Interviewer: The starting design is a nanobody against a bacterial YdhG-like domain-containing protein.

The target sequence is: MSQNFKNQNVAEVFRTYPKNIRKRLLSVRELIFKIAKTTEGVGNLEETLKWGQPSYLTPQTKSGSTIRIDQVSSEENIYALFFHCQTNLVETFRELFPKKIQFEGNRCILLNVKDPIPTKELSVCISMALTYHLEKKKKVKR

The nanobody, numbered sequentially rather than by an antibody scheme, is: EVQLVESGGGLVQAGGSLRLSCVASGITLKGHYLAWYRQPPGNERDWVATIGKKQTFYADSVKGRFTVSRDNAKNTLYLQMNSLEPEDTATYYCWDVEEKIWGQGTLVTVSS

Folding the sequences together gives this model.
Amino acid sequence: MSQNFKNQNVAEVFRTYPKNIRKRLLSVRELIFKIAKTTEGVGNLEETLKWGQPSYLTPQTKSGSTIRIDQVSSEENIYALFFHCQTNLVETFRELFPKKIQFEGNRCILLNVKDPIPTKELSVCISMALTYHLEKKKKVKR
Amino acid sequence: EVQLVESGGGLVQAGGSLRLSCVASGITLKGHYLAWYRQPPGNERDWVATIGKKQTFYADSVKGRFTVSRDNAKNTLYLQMNSLEPEDTATYYCWDVEEKIWGQGTLVTVSS
């Protein structure tokens, strides 16, 4: 609601989601922008489509790994945040929040519309993704 | 040898305060995501707080009462716990997200 769409192709994808899924995905979208704005070293996000999915990149700083979001099953009220398979992000998230957050493989966080968004825990996960390469850049310099 | 060692636990009355410390040896904590967890008696380990580079995150149950911080010069993670309630009774653990290691825990008991 508070973050306007600058990429109309992404806006159109959000319009096509079933209403309850769209409401949840918009809330996650707002959280991604909020965390990016409040996390040093991330810079401005690029919102685009990757594989038809709303995707959030850090091209200014190259600090993060791409976050994608999408519905998984409108029939089962499932939506997700997807993370790059070559990162250890989902593995790490599972160790951080083994009960509070559901995962599929090393690929994504699974969420159900029927459950409240675990905003505090999800904020940690988003922050880690958006700073993923910032941590690695520091390792390389050392 | 890599270790995280928690300290500062003890018995405190409701409304009181404690400061927990987690001292690392064999690794450098600077720049790492670090977390505090707690395990109430007979229950699962629950997330309490996480500190990243310059941003902190708190579980709803402790927001406004607990503050996580770090001192890079002392290689130490802290948890300042104020306005303690009996529900805060637990063994508190620190965890280094990057190194994937746990401390051994420190017991906090809050009496009514």
């Amino acid at each position: 609601m508070s973050q306007n769409f600058k990429n109309q192709n992404v806006a159109e994808v959000f319009r096509t989601y079933p209403k309850n899924i769209r409401k949840r995905l918009l809330s996650v979208r707002e959280l991604i922008f909020k965390i990016a704005k409040t996390t040093e070293g991330v810079g401005n996000l690029e919102e685009t489509l990757k594989w038809g999915q709303p995707s959030y990149l850090t091209p200014q700083t190259k600090s993060g790994s791409t976050i994608r979001i999408d519905q998984v099953s409108s029939e089962e009220n499932i939506y997700a945040l997807f993370f790059h398979c070559q990162t250890n992000l989902v593995e790490t998230f599972r160790e951080l929040f083994p009960k509070k957050i559901q995962f599929e493989g090393n690929r994504c966080i699974l969420l159900n519309v029927k459950d409240p968004i675990p905003t505090k825990e999800l904020s940690v996960c988003i922050s880690m993704a958006l700073t993923y390469h910032l941590e690695k850049k520091k390792k390389v310099k050392r | 040898e890599v270790q995280l060692v928690e300290s500062g636990g003890g018995l405190v009355q409701a409304g009181g305060s404690l400061r927990l410390s987690c001292v690392a040896s064999g690794i450098t904590l600077k720049g790492h995501y670090l977390a505090w967890y707690r395990q109430p008696p007979g229950n699962e380990r629950d997330w309490v707080a996480t500190i990243g580079k310059k941003q902190t995150f708190y579980a709803d149950s402790v927001k406004g009462r607990f503050t996580v911080s770090r001192d890079n010069a002392k290689n130490t993670l802290y948890l300042q716990m104020n306005s303690l309630e009996p529900e805060d009774t637990a063994t508190y653990y620190c965890w280094d997200v990057e190194e994937k290691i746990w401390g051994q825990g420190t017991l906090v008991t809050v009496s009514s």

How does it sit?

Designer: These structures and binding effects are model predictions, so experiments might show otherwise. The nanobody lies across a mostly helical surface. Its framework Trp47 and CDR2 Thr50 and Phe57 gather around target Val124, while its Tyr33 and Val97 meet target Met128. Binder Gln55 hydrogen-bonds to target Thr38 and Thr39, and binder Lys100 forms salt bridges with target Glu91 and Glu95.

Interviewer: With that as the baseline, what does p.Phe57Ser do?

Designer: It is predicted to diminish binding sharply. The original ring rests against target Ser123, Val124 and Ser127, and with serine no reliable pose emerges. A small polar side chain probably cannot cover that patch.

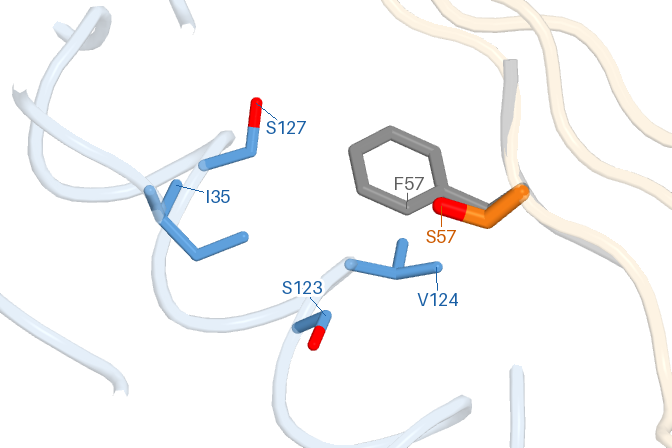
Mutation p.Phe57Ser is overlaid on the baseline pose, with the old side chain gray, the new one orange, and target Ile35, Ser123, Val124 and Ser127 blue. Each close-up shows one of several predicted models, with close polar atoms joined by dashes; the text follows the consensus of the predictions, so the two can differ.

Interviewer: And p.Phe57His + p.Lys100Asn?

Designer: Predicted binding is greatly reduced, and the placement is uncertain. The candidate makes the CDR2 ring more polar and removes the charge behind the CDR3 salt bridges. Either could be responsible.

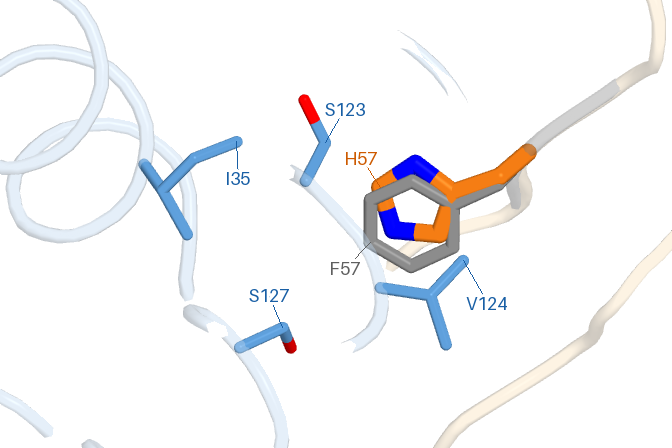
Mutation p.Phe57His is overlaid on the baseline pose beside target Ser123, Val124 and Ser127.

Interviewer: What about p.Gly31Tyr in CDR1?

Designer: Predicted binding is essentially unchanged. Glycine only grazes target Glu135, whereas tyrosine leans against target Lys138. That contact brings no evident benefit, so glycine stays.

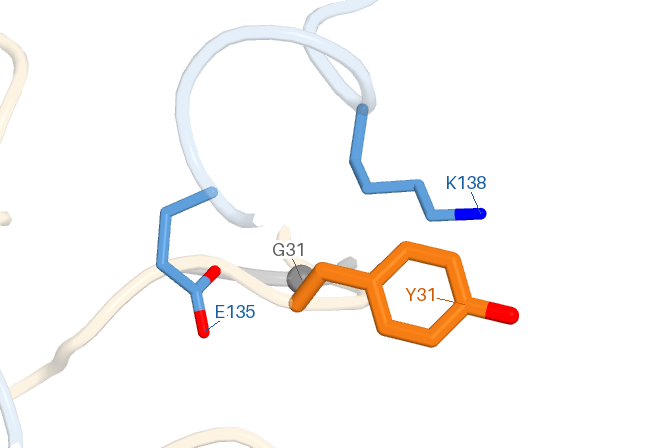
Mutation p.Gly31Tyr appears with target Glu135 and Lys138.

Interviewer: How does p.Phe57Ala fare?

Designer: It is a poorer predicted binder, with no dependable pose. Alanine is nonpolar, but its methyl group seems too small to replace the ring against target Val124 and its neighbours.

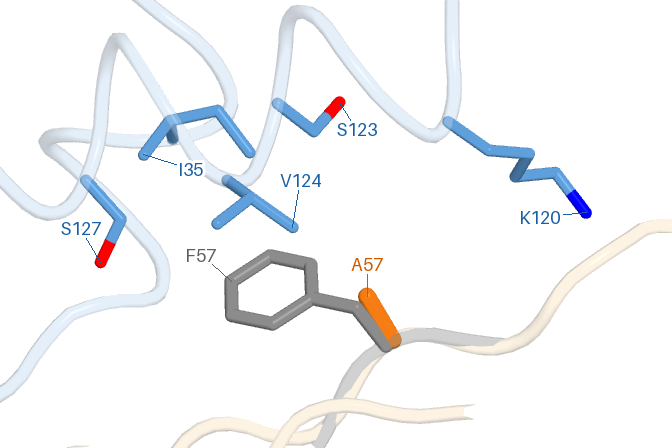
Mutation p.Phe57Ala is laid onto the baseline pose near target Ser123, Val124 and Ser127.

Interviewer: What happens with p.Lys100Glu?

Designer: Predicted binding is severely reduced. The candidate cannot be placed reliably, but repulsion is a plausible cause: a negative side chain replaces the positive partner of target Glu91 and Glu95.

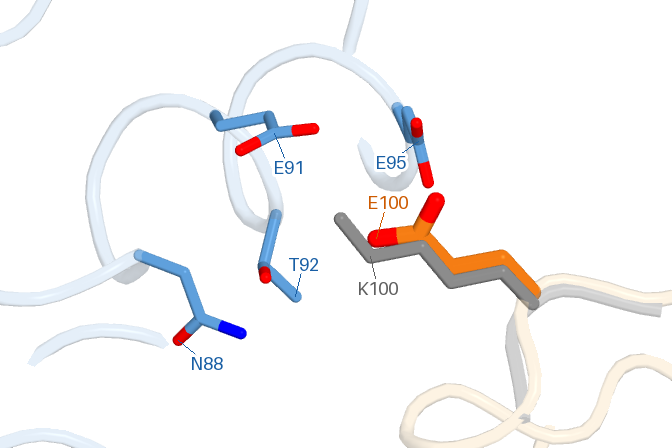
Mutation p.Lys100Glu is overlaid on the baseline pose beside target Glu91, Thr92 and Glu95.

Interviewer: And p.Glu98Tyr, also in CDR3?

Designer: It leaves predicted binding about the same. Glutamate has no lasting partner, while tyrosine lies against target Glu135 and hydrogen-bonds to its backbone. The contacts don't explain the lack of gain, and the mutation is not kept.

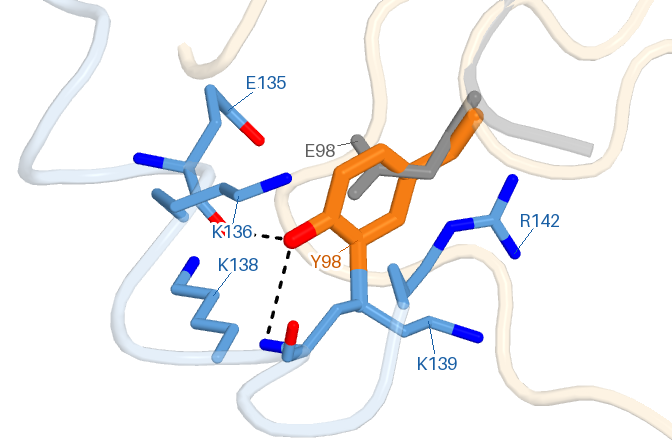
Mutation p.Glu98Tyr is shown with target Glu135, Lys138 and Lys139.

Interviewer: What does p.Lys30Tyr do in CDR1?

Designer: Predicted binding is effectively unchanged. Neither side chain steadily touches the target, although binder Gln55 picks up a hydrogen bond to target Ser127. The starting design remains the baseline.

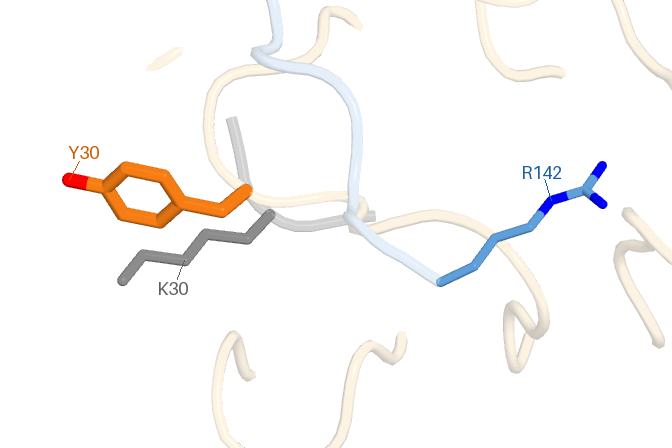
Mutation p.Lys30Tyr appears with target Arg142.

Interviewer: How about p.Gln55Asp + p.Phe57Tyr?

Designer: This is a much poorer predicted binder, lacking a trustworthy pose. The shorter, charged aspartate may lose glutamine's bonds to target Thr38 and Thr39, and tyrosine's hydroxyl may crowd the patch around target Val124. Their effects cannot be separated.

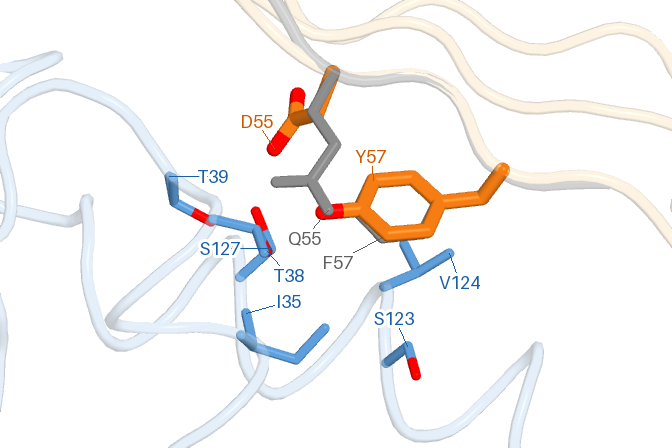
Mutations p.Gln55Asp + p.Phe57Tyr are overlaid on the baseline pose near target Thr38, Thr39 and Val124.

Interviewer: And p.Lys100Trp?

Designer: It is predicted to diminish binding greatly, leaving the pose unresolved. Tryptophan is bulky and neutral, so it cannot form lysine's salt bridges. Together with the glutamate result, this suggests that the target's acidic patch prefers a positive charge.

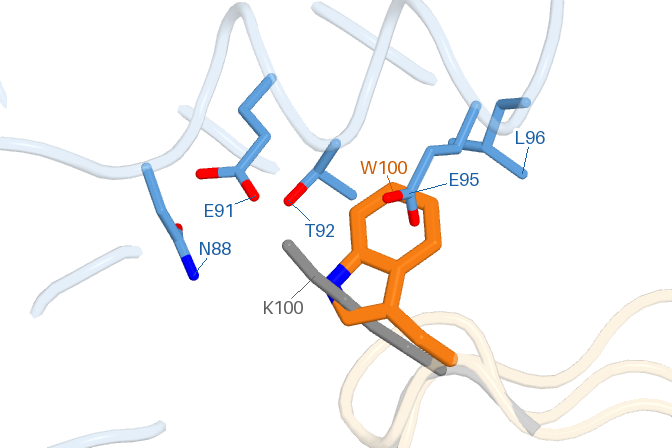
Mutation p.Lys100Trp is laid onto the baseline pose beside target Glu91, Glu95 and Leu96.

Interviewer: What comes of p.Phe57Leu + p.Tyr58Phe?

Designer: Predicted binding is strongly reduced, with no convincing placement. Leucine is hydrophobic but lacks the flat ring that covers target Val124. Binder Tyr58 only brushes target Lys120, making position 57 the likelier cause, though the pair cannot prove it.

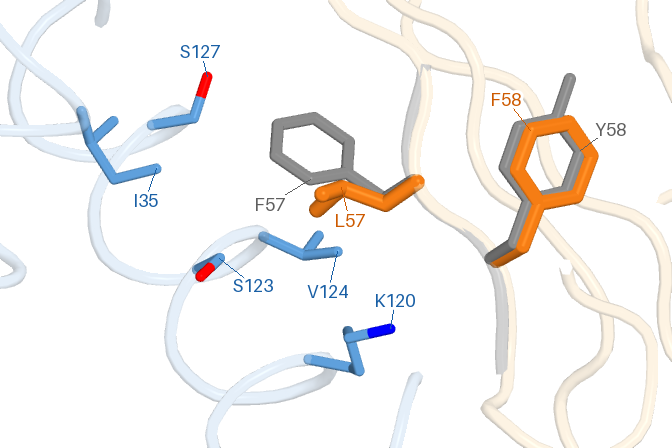
Mutations p.Phe57Leu + p.Tyr58Phe are overlaid on the baseline pose near target Lys120, Val124 and Ser127.

Interviewer: How about p.Gln55Asn + p.Lys100Arg?

Designer: The pair is predicted to boost binding and becomes the baseline. Asparagine gives up the hydrogen bond to target Thr38 but keeps the one to Thr39 and nestles against that residue. Arginine retains the salt bridge to target Glu95, trades the Glu91 bridge for packing, and adds a hydrogen bond to Thr92. Its broad, positive tip may suit this patch, but neither mutation can take the credit alone.

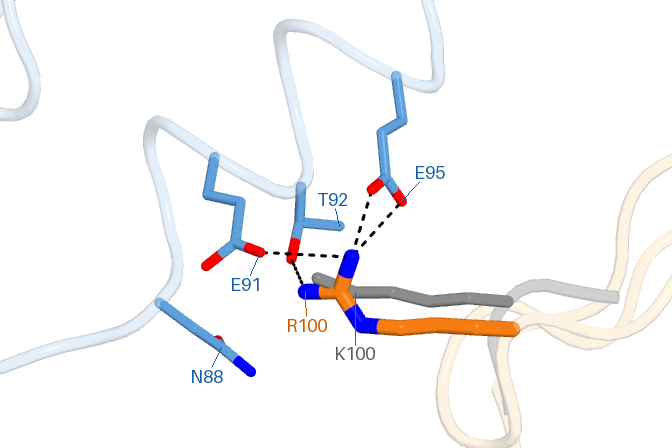
Mutation p.Lys100Arg is shown with target Glu91, Thr92 and Glu95.

Interviewer: From that baseline, what does p.Asn55Ser do?

Designer: Predicted binding is reduced. Serine loses both the hydrogen bond and the packing with target Thr39, and merely skims target Ser127. It is probably too short, so asparagine stays.

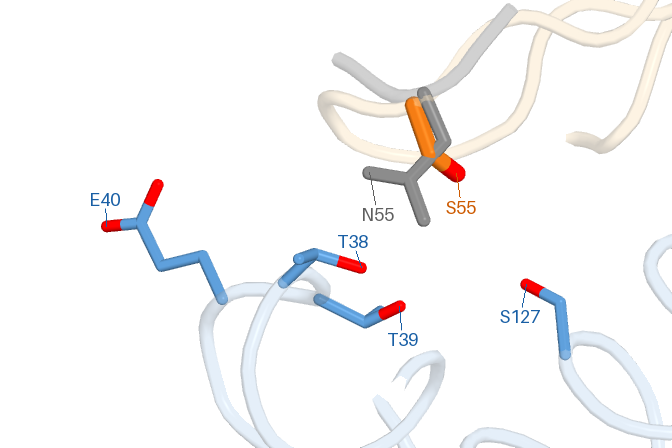
Mutation p.Asn55Ser appears with target Thr38, Thr39 and Ser127.

Interviewer: And p.Tyr33Asn in CDR1?

Designer: Predicted binding is roughly unchanged. Tyrosine hydrogen-bonds to target Ser127 and Thr131 and rests on Ser127 and Met128, while asparagine keeps only the Met128 contact. Those bonds may contribute less than their appearance suggests, but the baseline keeps tyrosine.

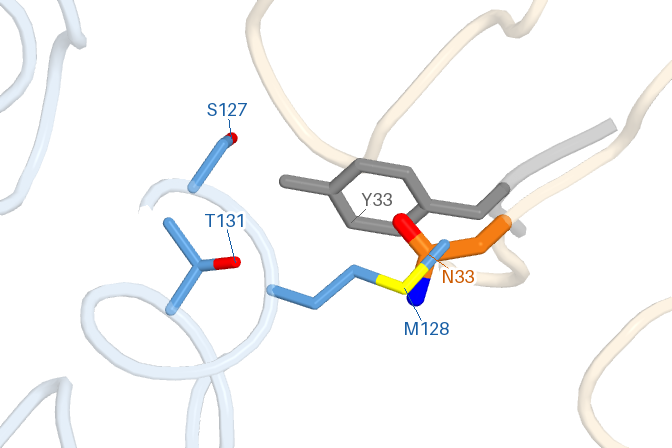
Mutation p.Tyr33Asn is shown with target Ser127, Met128 and Thr131.

Interviewer: What about p.Asn55His?

Designer: That candidate is a far poorer predicted binder, and its pose is uncertain. The larger, rigid ring may not fit where asparagine meets target Thr39. With serine also losing ground, an amide seems the best match among those tried.

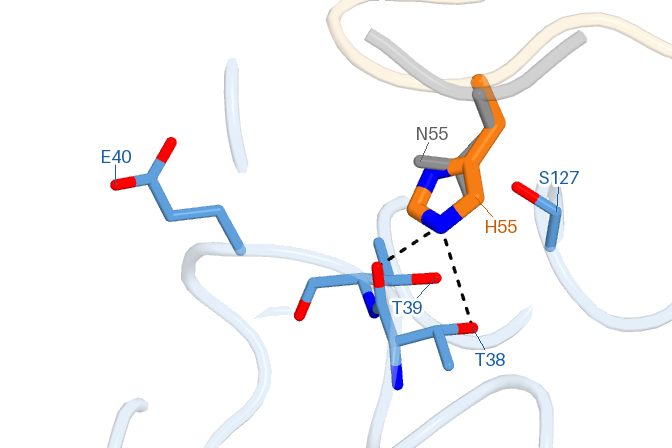
Mutation p.Asn55His appears with target Thr38, Thr39 and Glu40.

Interviewer: How does p.Trp95Arg + p.Val97Thr fare in CDR3?

Designer: It is predicted to diminish binding heavily, and no reliable arrangement emerges. In the baseline, binder Trp95 lightly touches target Glu95 and Leu96, while binder Val97 sits against target Leu96 and Met128. More polar side chains could spoil that hydrophobic contact or disturb the loop, and either mutation might be to blame.

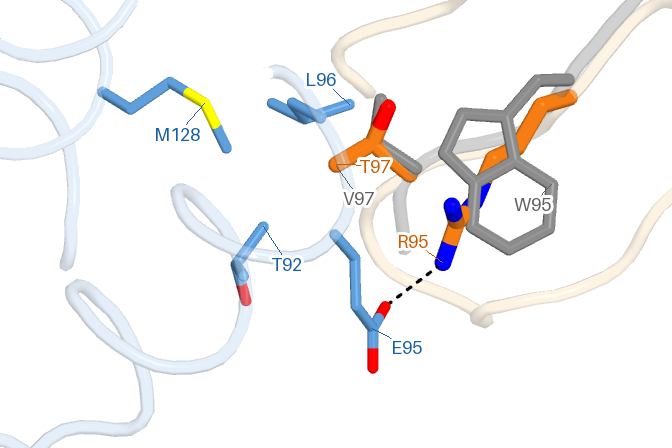
Mutations p.Trp95Arg + p.Val97Thr are shown with target Glu95, Leu96 and Met128.

Interviewer: What happens with p.Leu34Asn in CDR1?

Designer: Predicted binding is improved, and the mutation joins the baseline. Neither residue makes a persistent target contact. Elsewhere, binder Asn55 gains a hydrogen bond to target Ser127 and loses its packing against target Thr39. The effect may be indirect, as these contacts don't clearly explain it.

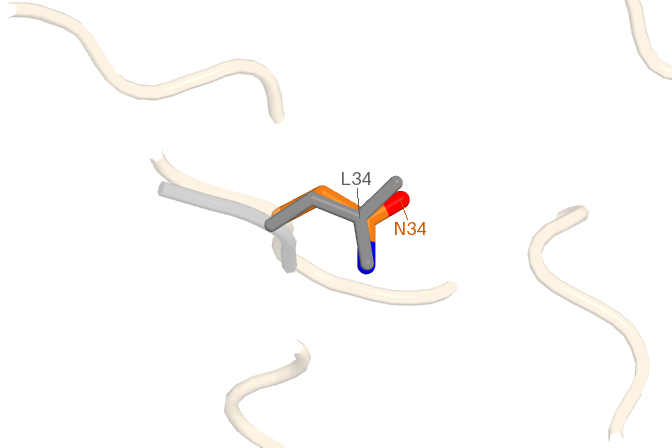
Mutation p.Leu34Asn is shown with no target residue near enough to draw.

Interviewer: And p.Gly52Tyr in CDR2?

Designer: It is predicted to boost binding greatly, and it is kept. Glycine has no steady partner, whereas tyrosine lies against target Thr39, Thr131 and Glu135 and hydrogen-bonds to Glu135. Binder Asn55 also swaps its bond to target Ser127 for one to the backbone of target Thr38. The ring probably fills unused space, with its hydroxyl suiting the polar edge.

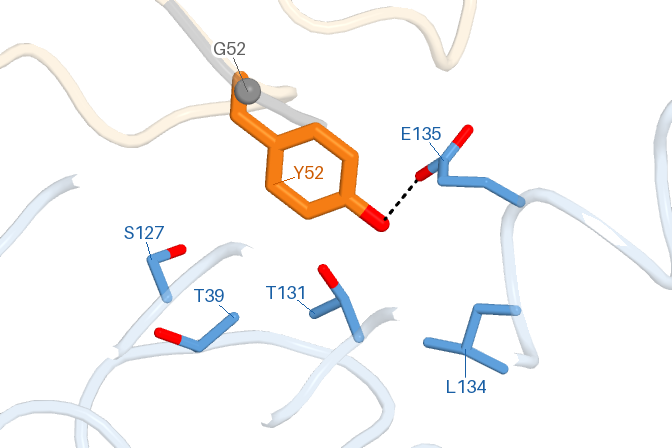
Mutation p.Gly52Tyr appears with target Thr39, Thr131 and Glu135.

Interviewer: Which design is best overall?

Designer: The one carrying p.Leu34Asn + p.Gly52Tyr + p.Gln55Asn + p.Lys100Arg. It is a far better predicted binder than the starting design, with a confidently modelled interface.

Its sequence is: EVQLVESGGGLVQAGGSLRLSCVASGITLKGHYNAWYRQPPGNERDWVATIYKKNTFYADSVKGRFTVSRDNAKNTLYLQMNSLEPEDTATYYCWDVEERIWGQGTLVTVSS

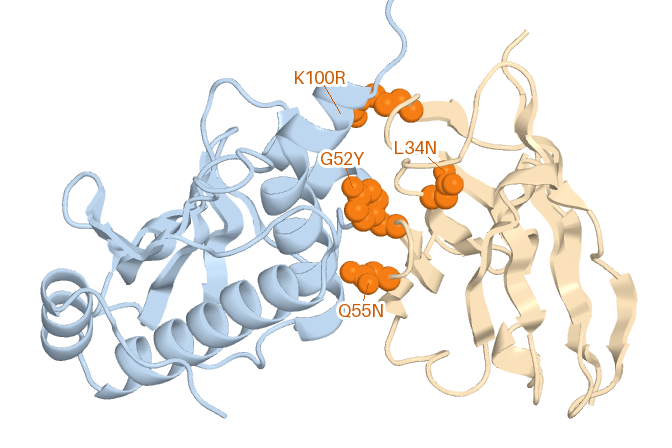
The whole final complex shows the target in pale blue and the binder in pale orange, with side chains that differ from the start as orange spheres.

Interviewer: What does this target want from a binder?

Designer: The predictions favor aromatic cover for its helical face, flanked by well-matched polar groups. That means binder Phe57 over target Ser123, Val124 and Ser127, and binder Tyr52 reaching target Thr39, Thr131 and Glu135. They favor an amide at binder position 55 beside target Thr39, and a positive side chain at position 100 facing target Glu95, with asparagine and arginine the best pairing tried. Binder Asn34 helps for reasons that remain unclear.

The binder's framework Tyr37 and Trp47 supply further packing, and its Glu44 and Asp60 pair with target Lys99 and Lys120, though no candidate tests them. Binder position 33 tolerates asparagine, and tyrosine at 30, 31 or 98 adds no clear benefit.

The predictions argue against shrinking binder Phe57, putting serine or histidine at 55, removing the positive charge at 100, or making Trp95 and Val97 polar together.